Biochemist: The target is coproporphyrinogen III oxidase from Flavobacterium: MKIRFSENELNFLKSTLFKEKINLDLTLIKEEMTNISDDFADEIRDWALEKQQVVGFDENYELTKEGKILENIIDKLCN

The starting binder is a nanobody: QVQLQESGGGLVQAGGSLRLSCAASGSLSGIKVLGWYRQAPGKEREQVAGILILGRTFYADSVKGRFTISRDNDTVYLQMNSLKPEDTAVYYCAASLSFSGVRSGDWDYWGQGTQVTVSS

Here is the predicted structure of the unmutated complex.
């Protein structure tokens, strides 16, 4: 699998995923990623889907800044 | 390429209950939100309830505490309790490929609708 994250998406992952999923090989997460296993991508996507439920929507059911970033990450990992 | 089919509509007396079902067929790949809308004669279609793919729910203020959305695999339910004549409408199941659809109302797939009539 080949994935390209924006600078904002990578910074979000570094500030959140890296602190929450210390059991992953986080050295594999970089702006441009090639030959990523399906299992590795699935684990990040599943984390992002869970995070979306917690931080992705405000009290008016609008997407937050975090929610928009998370949706883009999820979509890139669902290929 | 999702097909949605509602069932469970009908005539019920005020104060009664109905349970709507929505069977989804085809691929649910990429579906992020599922939900229920309704449209009464002469009124605009309005959101009733929705459920994110991992289970977070949301409701219109007019139905909070009376209606419950739930999901079991490819079937979405709407349990409607304490029904009022104002709940009379055609109820539609809908699905969205986008989380932003929760607020926008521009959903990608729609069912044919099932009539709910609440008599006084």
């Amino acid at each position: 699998m080949k994935i390209r994250f924006s600078e904002n998406e990578l910074n979000f992952l570094k500030s959140t995923l890296f602190k929450e999923k210390i059991n992953l090989d986080l050295t594999l997460i970089k702006e441009e990623m090639t030959n990523i296993s399906d299992d590795f991508a699935d684990e990040i996507r599943d984390w992002a889907l869970e995070k979306q439920q917690v931080v992705g929507f405000d009290e008016n059911y609008e997407l937050t800044k975090e929610g928009k970033i998370l949706e883009n990450i999820i979509d890139k990992l669902c290929n | 390429q999702v097909q949605l089919q509602e069932s469970g509509g009908g005539l019920v007396q005020a104060g009664g209950s109905l349970r709507l079902s929505c069977a989804a067929s085809g691929s649910l790949s990429g579906i992020k939100v599922l939900g229920w809308y309704r449209q009464a004669p002469g009124k605009e279609r309005e959101q009733v309830a929705g459920i994110l793919i991992l289970g977070r729910t949301f409701y219109a203020d007019s139905v909070k505490g009376r209606f419950t959305i739930s999901r079991d695999n490819d079937t979405v339910y709407l349990q409607m309790n304490s029904l009022k004549p104002e709940d009379t409408a055609v109820y539609y199941c809908a699905a969205s490929l986008s989380f932003s659809g929760v607020r926008s109302g521009d959903w990608d797939y729609w069912g044919q609708g099932t009539q709910v009539t609440v008599s006084s």

Where do they meet?

Structural biologist: On a patch of helices and loops. The target offers hydrophobic Leu49, Phe57, Tyr61, Leu63 and Ile74, polar Gln53, and acids including Asp42, Glu62, Glu71 and Asp75. The binder's CDR2 loop hydrogen-bonds to Gln53, CDR3 lies against Phe57 and Tyr61, and CDR1 forms salt bridges with Glu71 and Asp75. Numbering is sequential along each chain, not by an antibody scheme. None of these binders has been made or assayed; structures and outcomes alike are computed.

Biochemist: For binding, is L54A an upgrade or a downgrade?

Structural biologist: A predicted upgrade, and it becomes the running best. In CDR2, Leu54 rests against the target's Leu49, Glu50 and Gln53. Alanine keeps only the Gln53 packing and loses a backbone hydrogen bond to that residue, while binder Lys32 loses its salt bridge to Glu71. These losses don't explain the improvement.

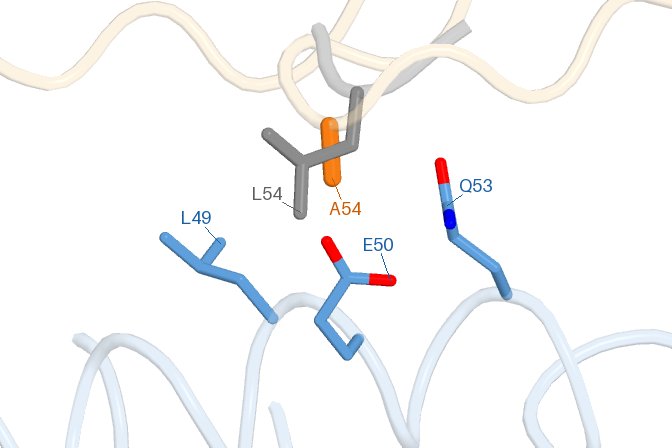
L54A beside target Leu49, Glu50 and Gln53, with the old side chain gray, the new one orange and target residues blue. The close-ups each come from a single predicted structure, whose polar contacts are dashed; the text follows the consensus of the predictions, so the two can differ.

Biochemist: Is I53L+S98G+V102I a gain or a loss, in your view?

Structural biologist: Seemingly a large loss, by the prediction. In the running best, binder Ile53 grazes target Leu49, while CDR3's Ser98 hydrogen-bonds to Glu71 and its Val102 sits against Phe57 and Tyr61. The mutant cannot be placed reliably on the target, and no single substitution can take the blame.

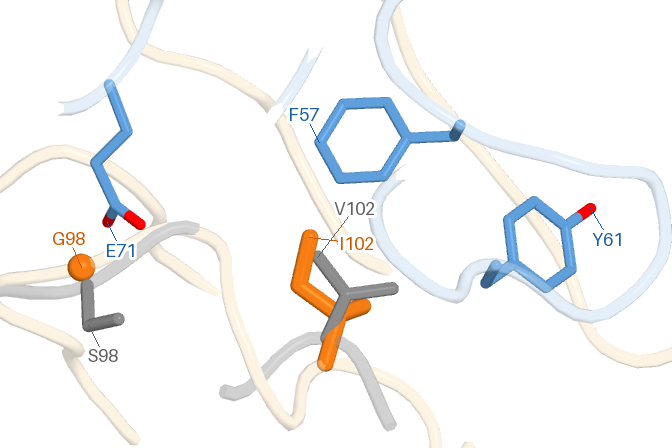
V102I and S98G with target Phe57, Tyr61 and Glu71.

Biochemist: Is R103Y something I'd regret ordering?

Structural biologist: Probably; predicted binding gets much worse. Arg103 in CDR3 lies along the target's Tyr61 and Glu62 and hydrogen-bonds to the backbone of Asn60. The mutant has no trustworthy bound structure, but a rigid, neutral ring may be a poor replacement for a flexible cation beside an acidic loop.

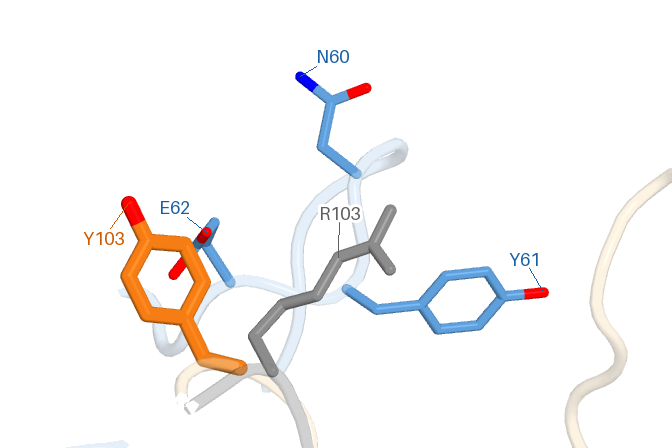
R103Y, laid onto the earlier design's pose, with target Asn60, Tyr61 and Glu62.

Biochemist: Is G55Q a step up or down?

Structural biologist: A long step down in modelled binding. Gly55 in CDR2 makes a backbone hydrogen bond to target Gln53, and with glutamine the binding arrangement becomes uncertain. Perhaps the loop needs glycine's small size or its unusual backbone angles.

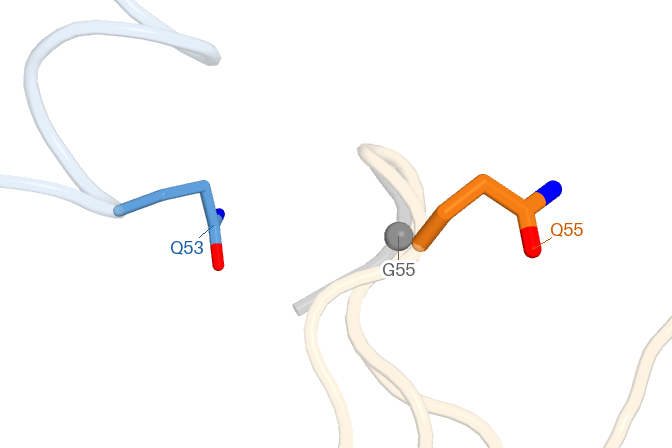
G55Q with target Gln53.

Biochemist: Would you call S29R a gain or a loss?

Structural biologist: A predicted gain, so it joins L54A in the running best. Ser29 in CDR1 has no lasting contact with the target. Arginine forms a salt bridge with the target's Asp42, hydrogen-bonds to the backbone of Leu77 and Cys78, and leans on Cys78. Binder Ile53 also settles against Leu49. The added contacts apparently outweigh the like charge of target Arg45 nearby.

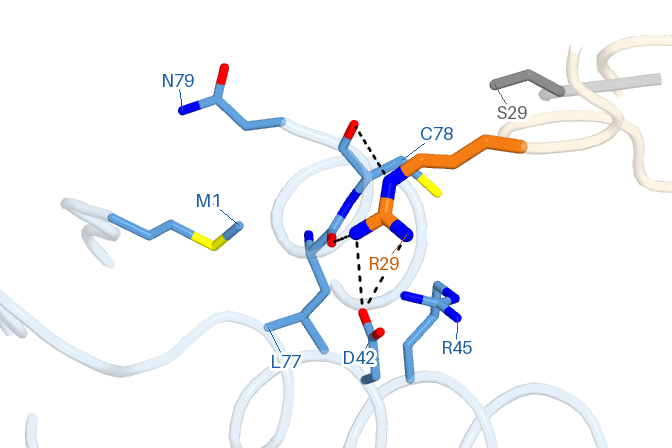
S29R with target Asp42, Arg45, Leu77 and Cys78.

Biochemist: Would I regret ordering G30V+K32N+A54V?

Structural biologist: Probably; binding is expected to fall sharply. Beforehand, the binder's Gly30 skims target Cys78, its Lys32 touches Ile74 and pairs with Asp75, and its Ala54 meets Leu49 and Gln53. No dependable complex emerges afterward. Lost charge or crowding could be responsible, but the three effects can't be separated.

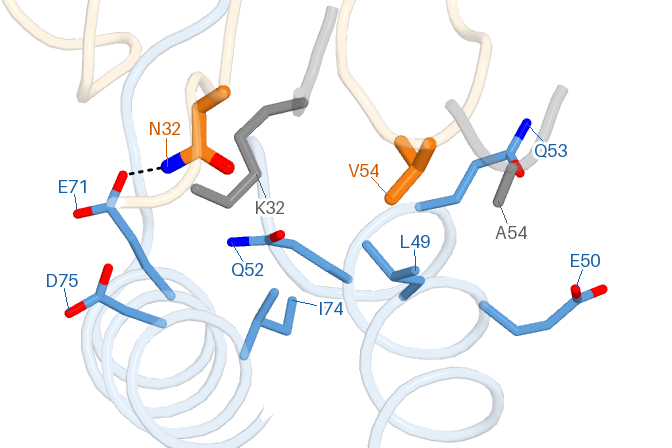
A54V and K32N with target Leu49, Gln53, Ile74 and Asp75.

Biochemist: Is L52Q an upgrade or a downgrade?

Structural biologist: A severe downgrade, as computed. Leu52 in CDR2 nestles against the target's Gln53 and Phe57. Where the mutant would sit is unclear, though a polar amide plausibly suits that aromatic surface much less than leucine's hydrocarbon does.

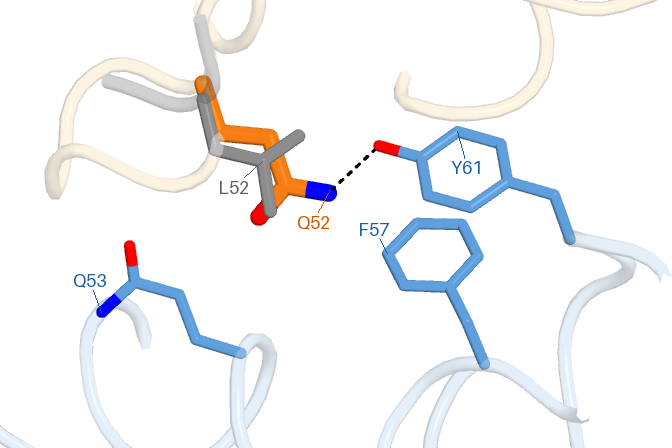
L52Q with target Gln53, Phe57 and Tyr61.

Biochemist: And F99W, a gain or a loss?

Structural biologist: A heavy predicted loss. Phe99 in CDR3 fits among the target's Gln52, Phe57, Leu63, Glu71 and Ile74, with a backbone hydrogen bond to Glu71. Tryptophan leaves no convincing fit. It is aromatic too, so I suspect its larger ring system is too much for the space.

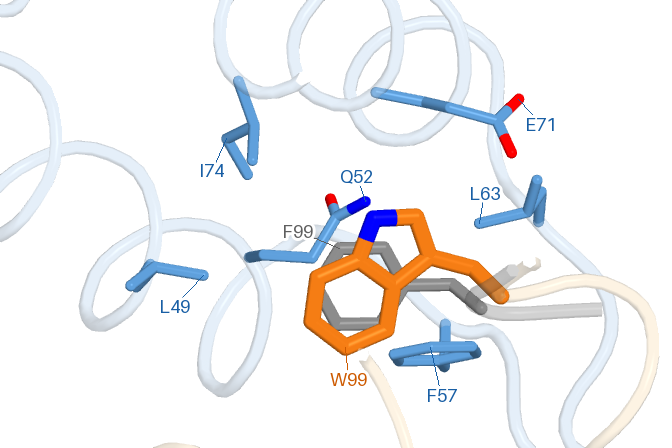
F99W with target Gln52, Phe57, Leu63, Glu71 and Ile74.

Biochemist: Would G30L be an order to regret?

Structural biologist: Not really; predicted binding is about the same, and the running best stands. Gly30 in CDR1 only brushes target Cys78. Leucine makes fuller contact, but binder Arg29 stops packing there, so one contact may simply replace another.

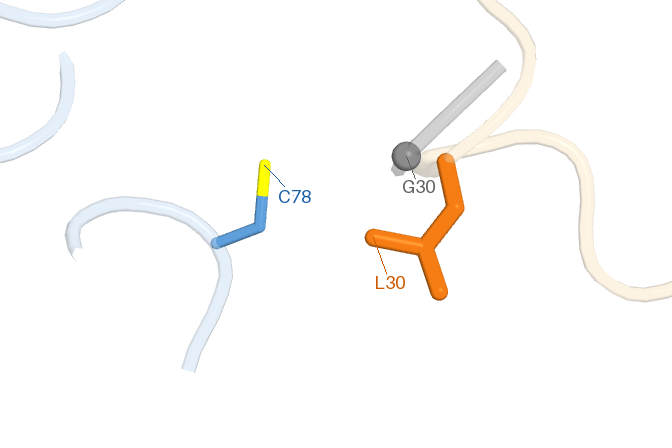
G30L with target Cys78.

Biochemist: Is G30R an upgrade or a downgrade?

Structural biologist: An upgrade in the model, carried forward with S29R and L54A. Like leucine, arginine rests on target Cys78, but it adds a salt bridge to Asp75, which may be the difference. Elsewhere in the binder, Phe99 gains contact with target Leu49, Arg29 loses its Cys78 packing, and Arg103 loses its hydrogen bond to Asn60.

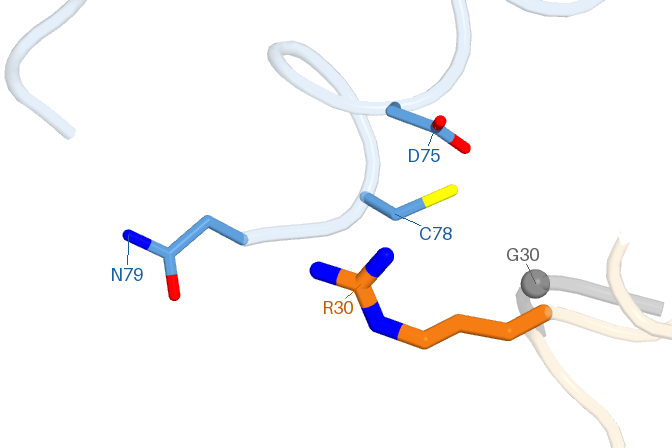
G30R with target Asp75, Cys78 and Asn79.

Biochemist: Do you see R56K as a gain or a loss?

Structural biologist: Seemingly neither; the prediction is a wash, so it isn't adopted. In CDR2, lysine keeps arginine's packing against target Gln53 and the hydrogen bond from its own backbone, but drops the one to Gln53's backbone. Binder Ser100 picks up contact with target Leu63.

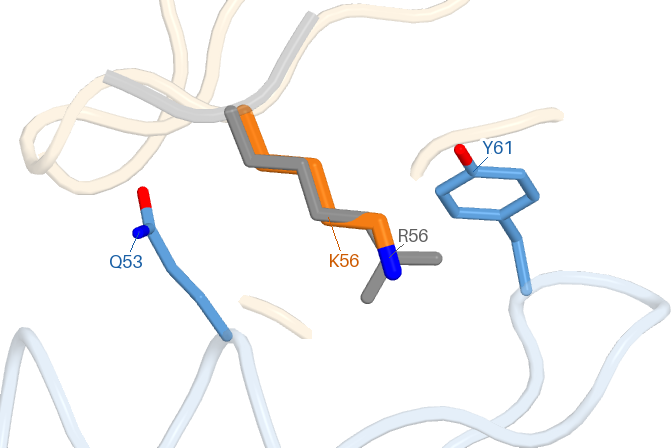
R56K with target Gln53 and Tyr61.

Biochemist: Is S96A something I'd regret?

Structural biologist: Not really; computed binding hardly moves, and the running best keeps serine. Neither side chain at this CDR3 position steadily touches the target. Binder Arg29 regains its packing against target Cys78, without evident benefit.

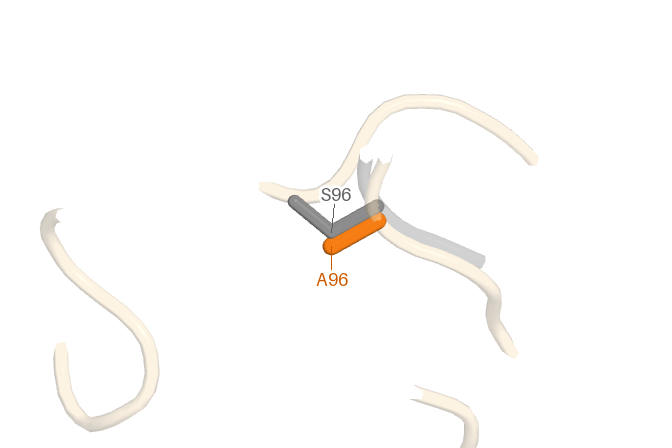
S96A, with no target residue close enough to be drawn.

Biochemist: Is R56K+G101A+W107Y an upgrade or a downgrade?

Structural biologist: A predicted upgrade, and all three enter the running best. Binder Lys56 here keeps all of arginine's interactions with target Gln53, while CDR3 positions 101 and 107 make no persistent target contact before or after. The binder's Lys32 gains packing against Glu71, its Ser98 loses the hydrogen bond to Glu71, and its Phe99 leaves Leu49. That doesn't account for the gain. Since R56K alone is neutral, an effect on CDR3's shape is conceivable, but no substitution earns individual credit.

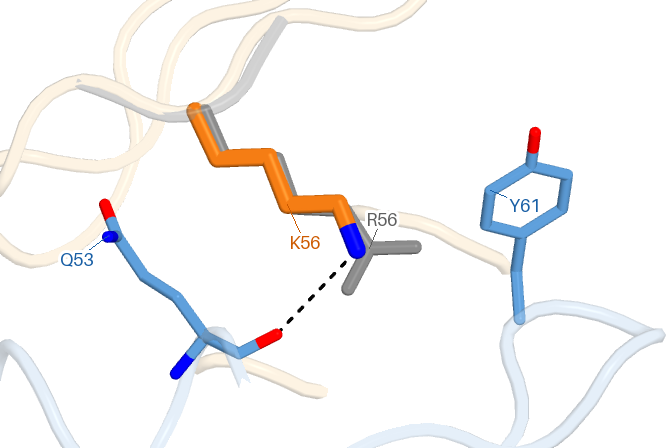
R56K in the triple mutant, with target Gln53 and Tyr61.

Biochemist: Does I53Y come out as a gain or a loss?

Structural biologist: A loss in predicted binding, so Ile53 stays in CDR2. Both side chains lie against target Leu49. Binder Arg29 gains packing against target Arg45, and binder Lys32 loses it against Glu71. The bulkier ring may shift the neighboring loop unfavorably.

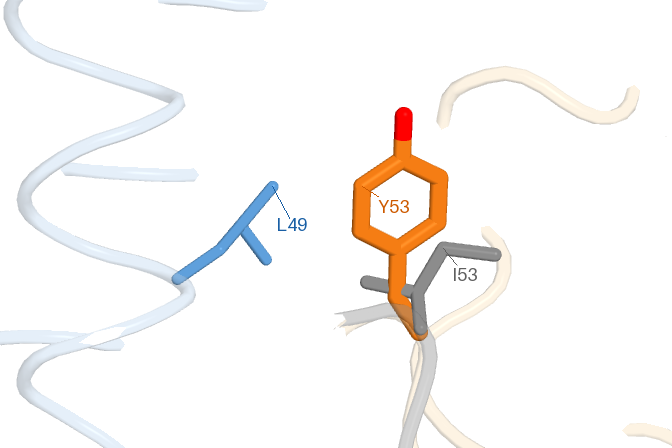
I53Y with target Leu49.

Biochemist: Would I be sorry to order R29Y?

Structural biologist: Probably; modelled binding weakens, so the binder keeps Arg29. Tyrosine hydrogen-bonds to the target's Asp42 and Arg45 and touches Arg45 and Cys78. It removes the like-charge pairing, but gives up the Asp42 salt bridge and the bond to Leu77's backbone, which seem to be worth more.

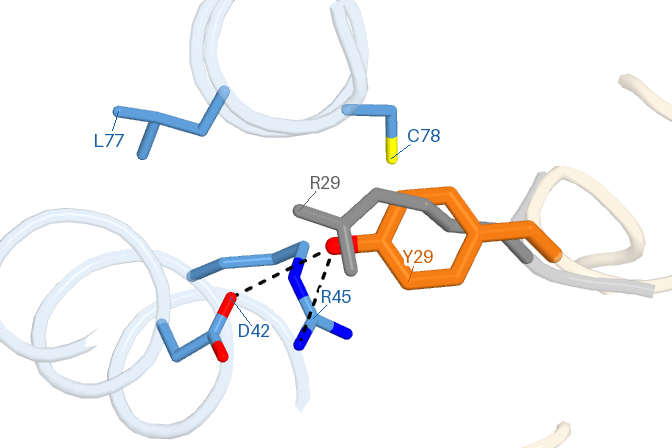
R29Y with target Asp42, Arg45, Leu77 and Cys78.

Biochemist: Is R30K an upgrade or a downgrade?

Structural biologist: Neither; it is predicted to be a sideways move, and arginine stays. In the running best, binder Arg30 touches target Cys78 and now hydrogen-bonds to Asn79 instead of pairing with Asp75. Lysine keeps only the Cys78 contact, suggesting that the hydrogen bond matters little while the positive charge remains.

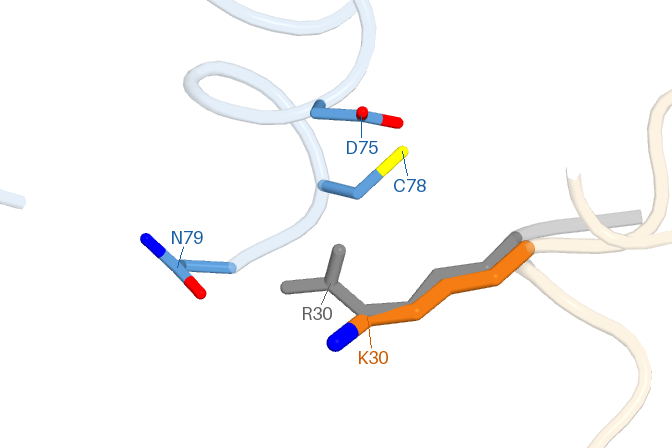
R30K with target Asp75, Cys78 and Asn79.

Biochemist: Which design is best overall?

Structural biologist: S29R+G30R+L54A+R56K+G101A+W107Y, which has a confidently modelled interface and is predicted to bind far better than the start: QVQLQESGGGLVQAGGSLRLSCAASGSLRRIKVLGWYRQAPGKEREQVAGILIAGKTFYADSVKGRFTISRDNDTVYLQMNSLKPEDTAVYYCAASLSFSAVRSGDYDYWGQGTQVTVSS

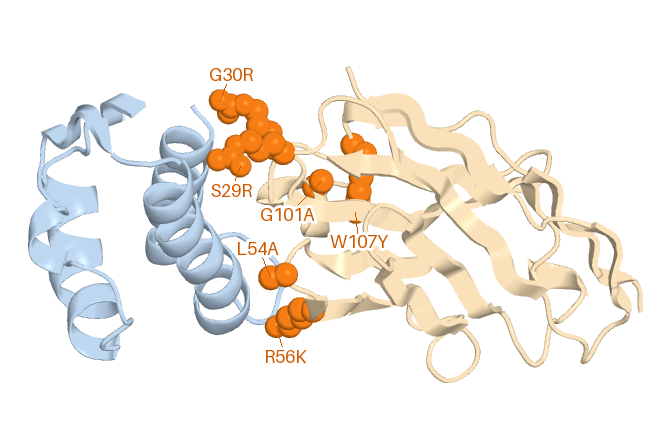
The whole final complex, with the target pale blue, the binder pale orange and side chains that differ from the start as orange spheres.

Biochemist: So what does this target want from a binder?

Structural biologist: The predictions favor a closely fitted hydrophobic center, with the binder's Leu52, Phe99 and Val102 gathered around target Phe57. Around that, they favor long, positive side chains facing the target's acids: binder Arg29 at Asp42, Lys32 at Asp75 and Arg103 at Glu62. Arginine or lysine serves at binder positions 30 and 56. Along the target's Leu49 and Gln53, they prefer a compact CDR2 with Ile53, Ala54 and Gly55, where the backbone supplies hydrogen bonds.

They argue against polar glutamine at binder position 52, glutamine in place of Gly55, larger side chains such as tryptophan at 99 or tyrosine at 53, and trading Arg29 or Arg103 for tyrosine. The binder's Ala101 and Tyr107 are supported only in combination with Lys56, so the predictions favor keeping those three together.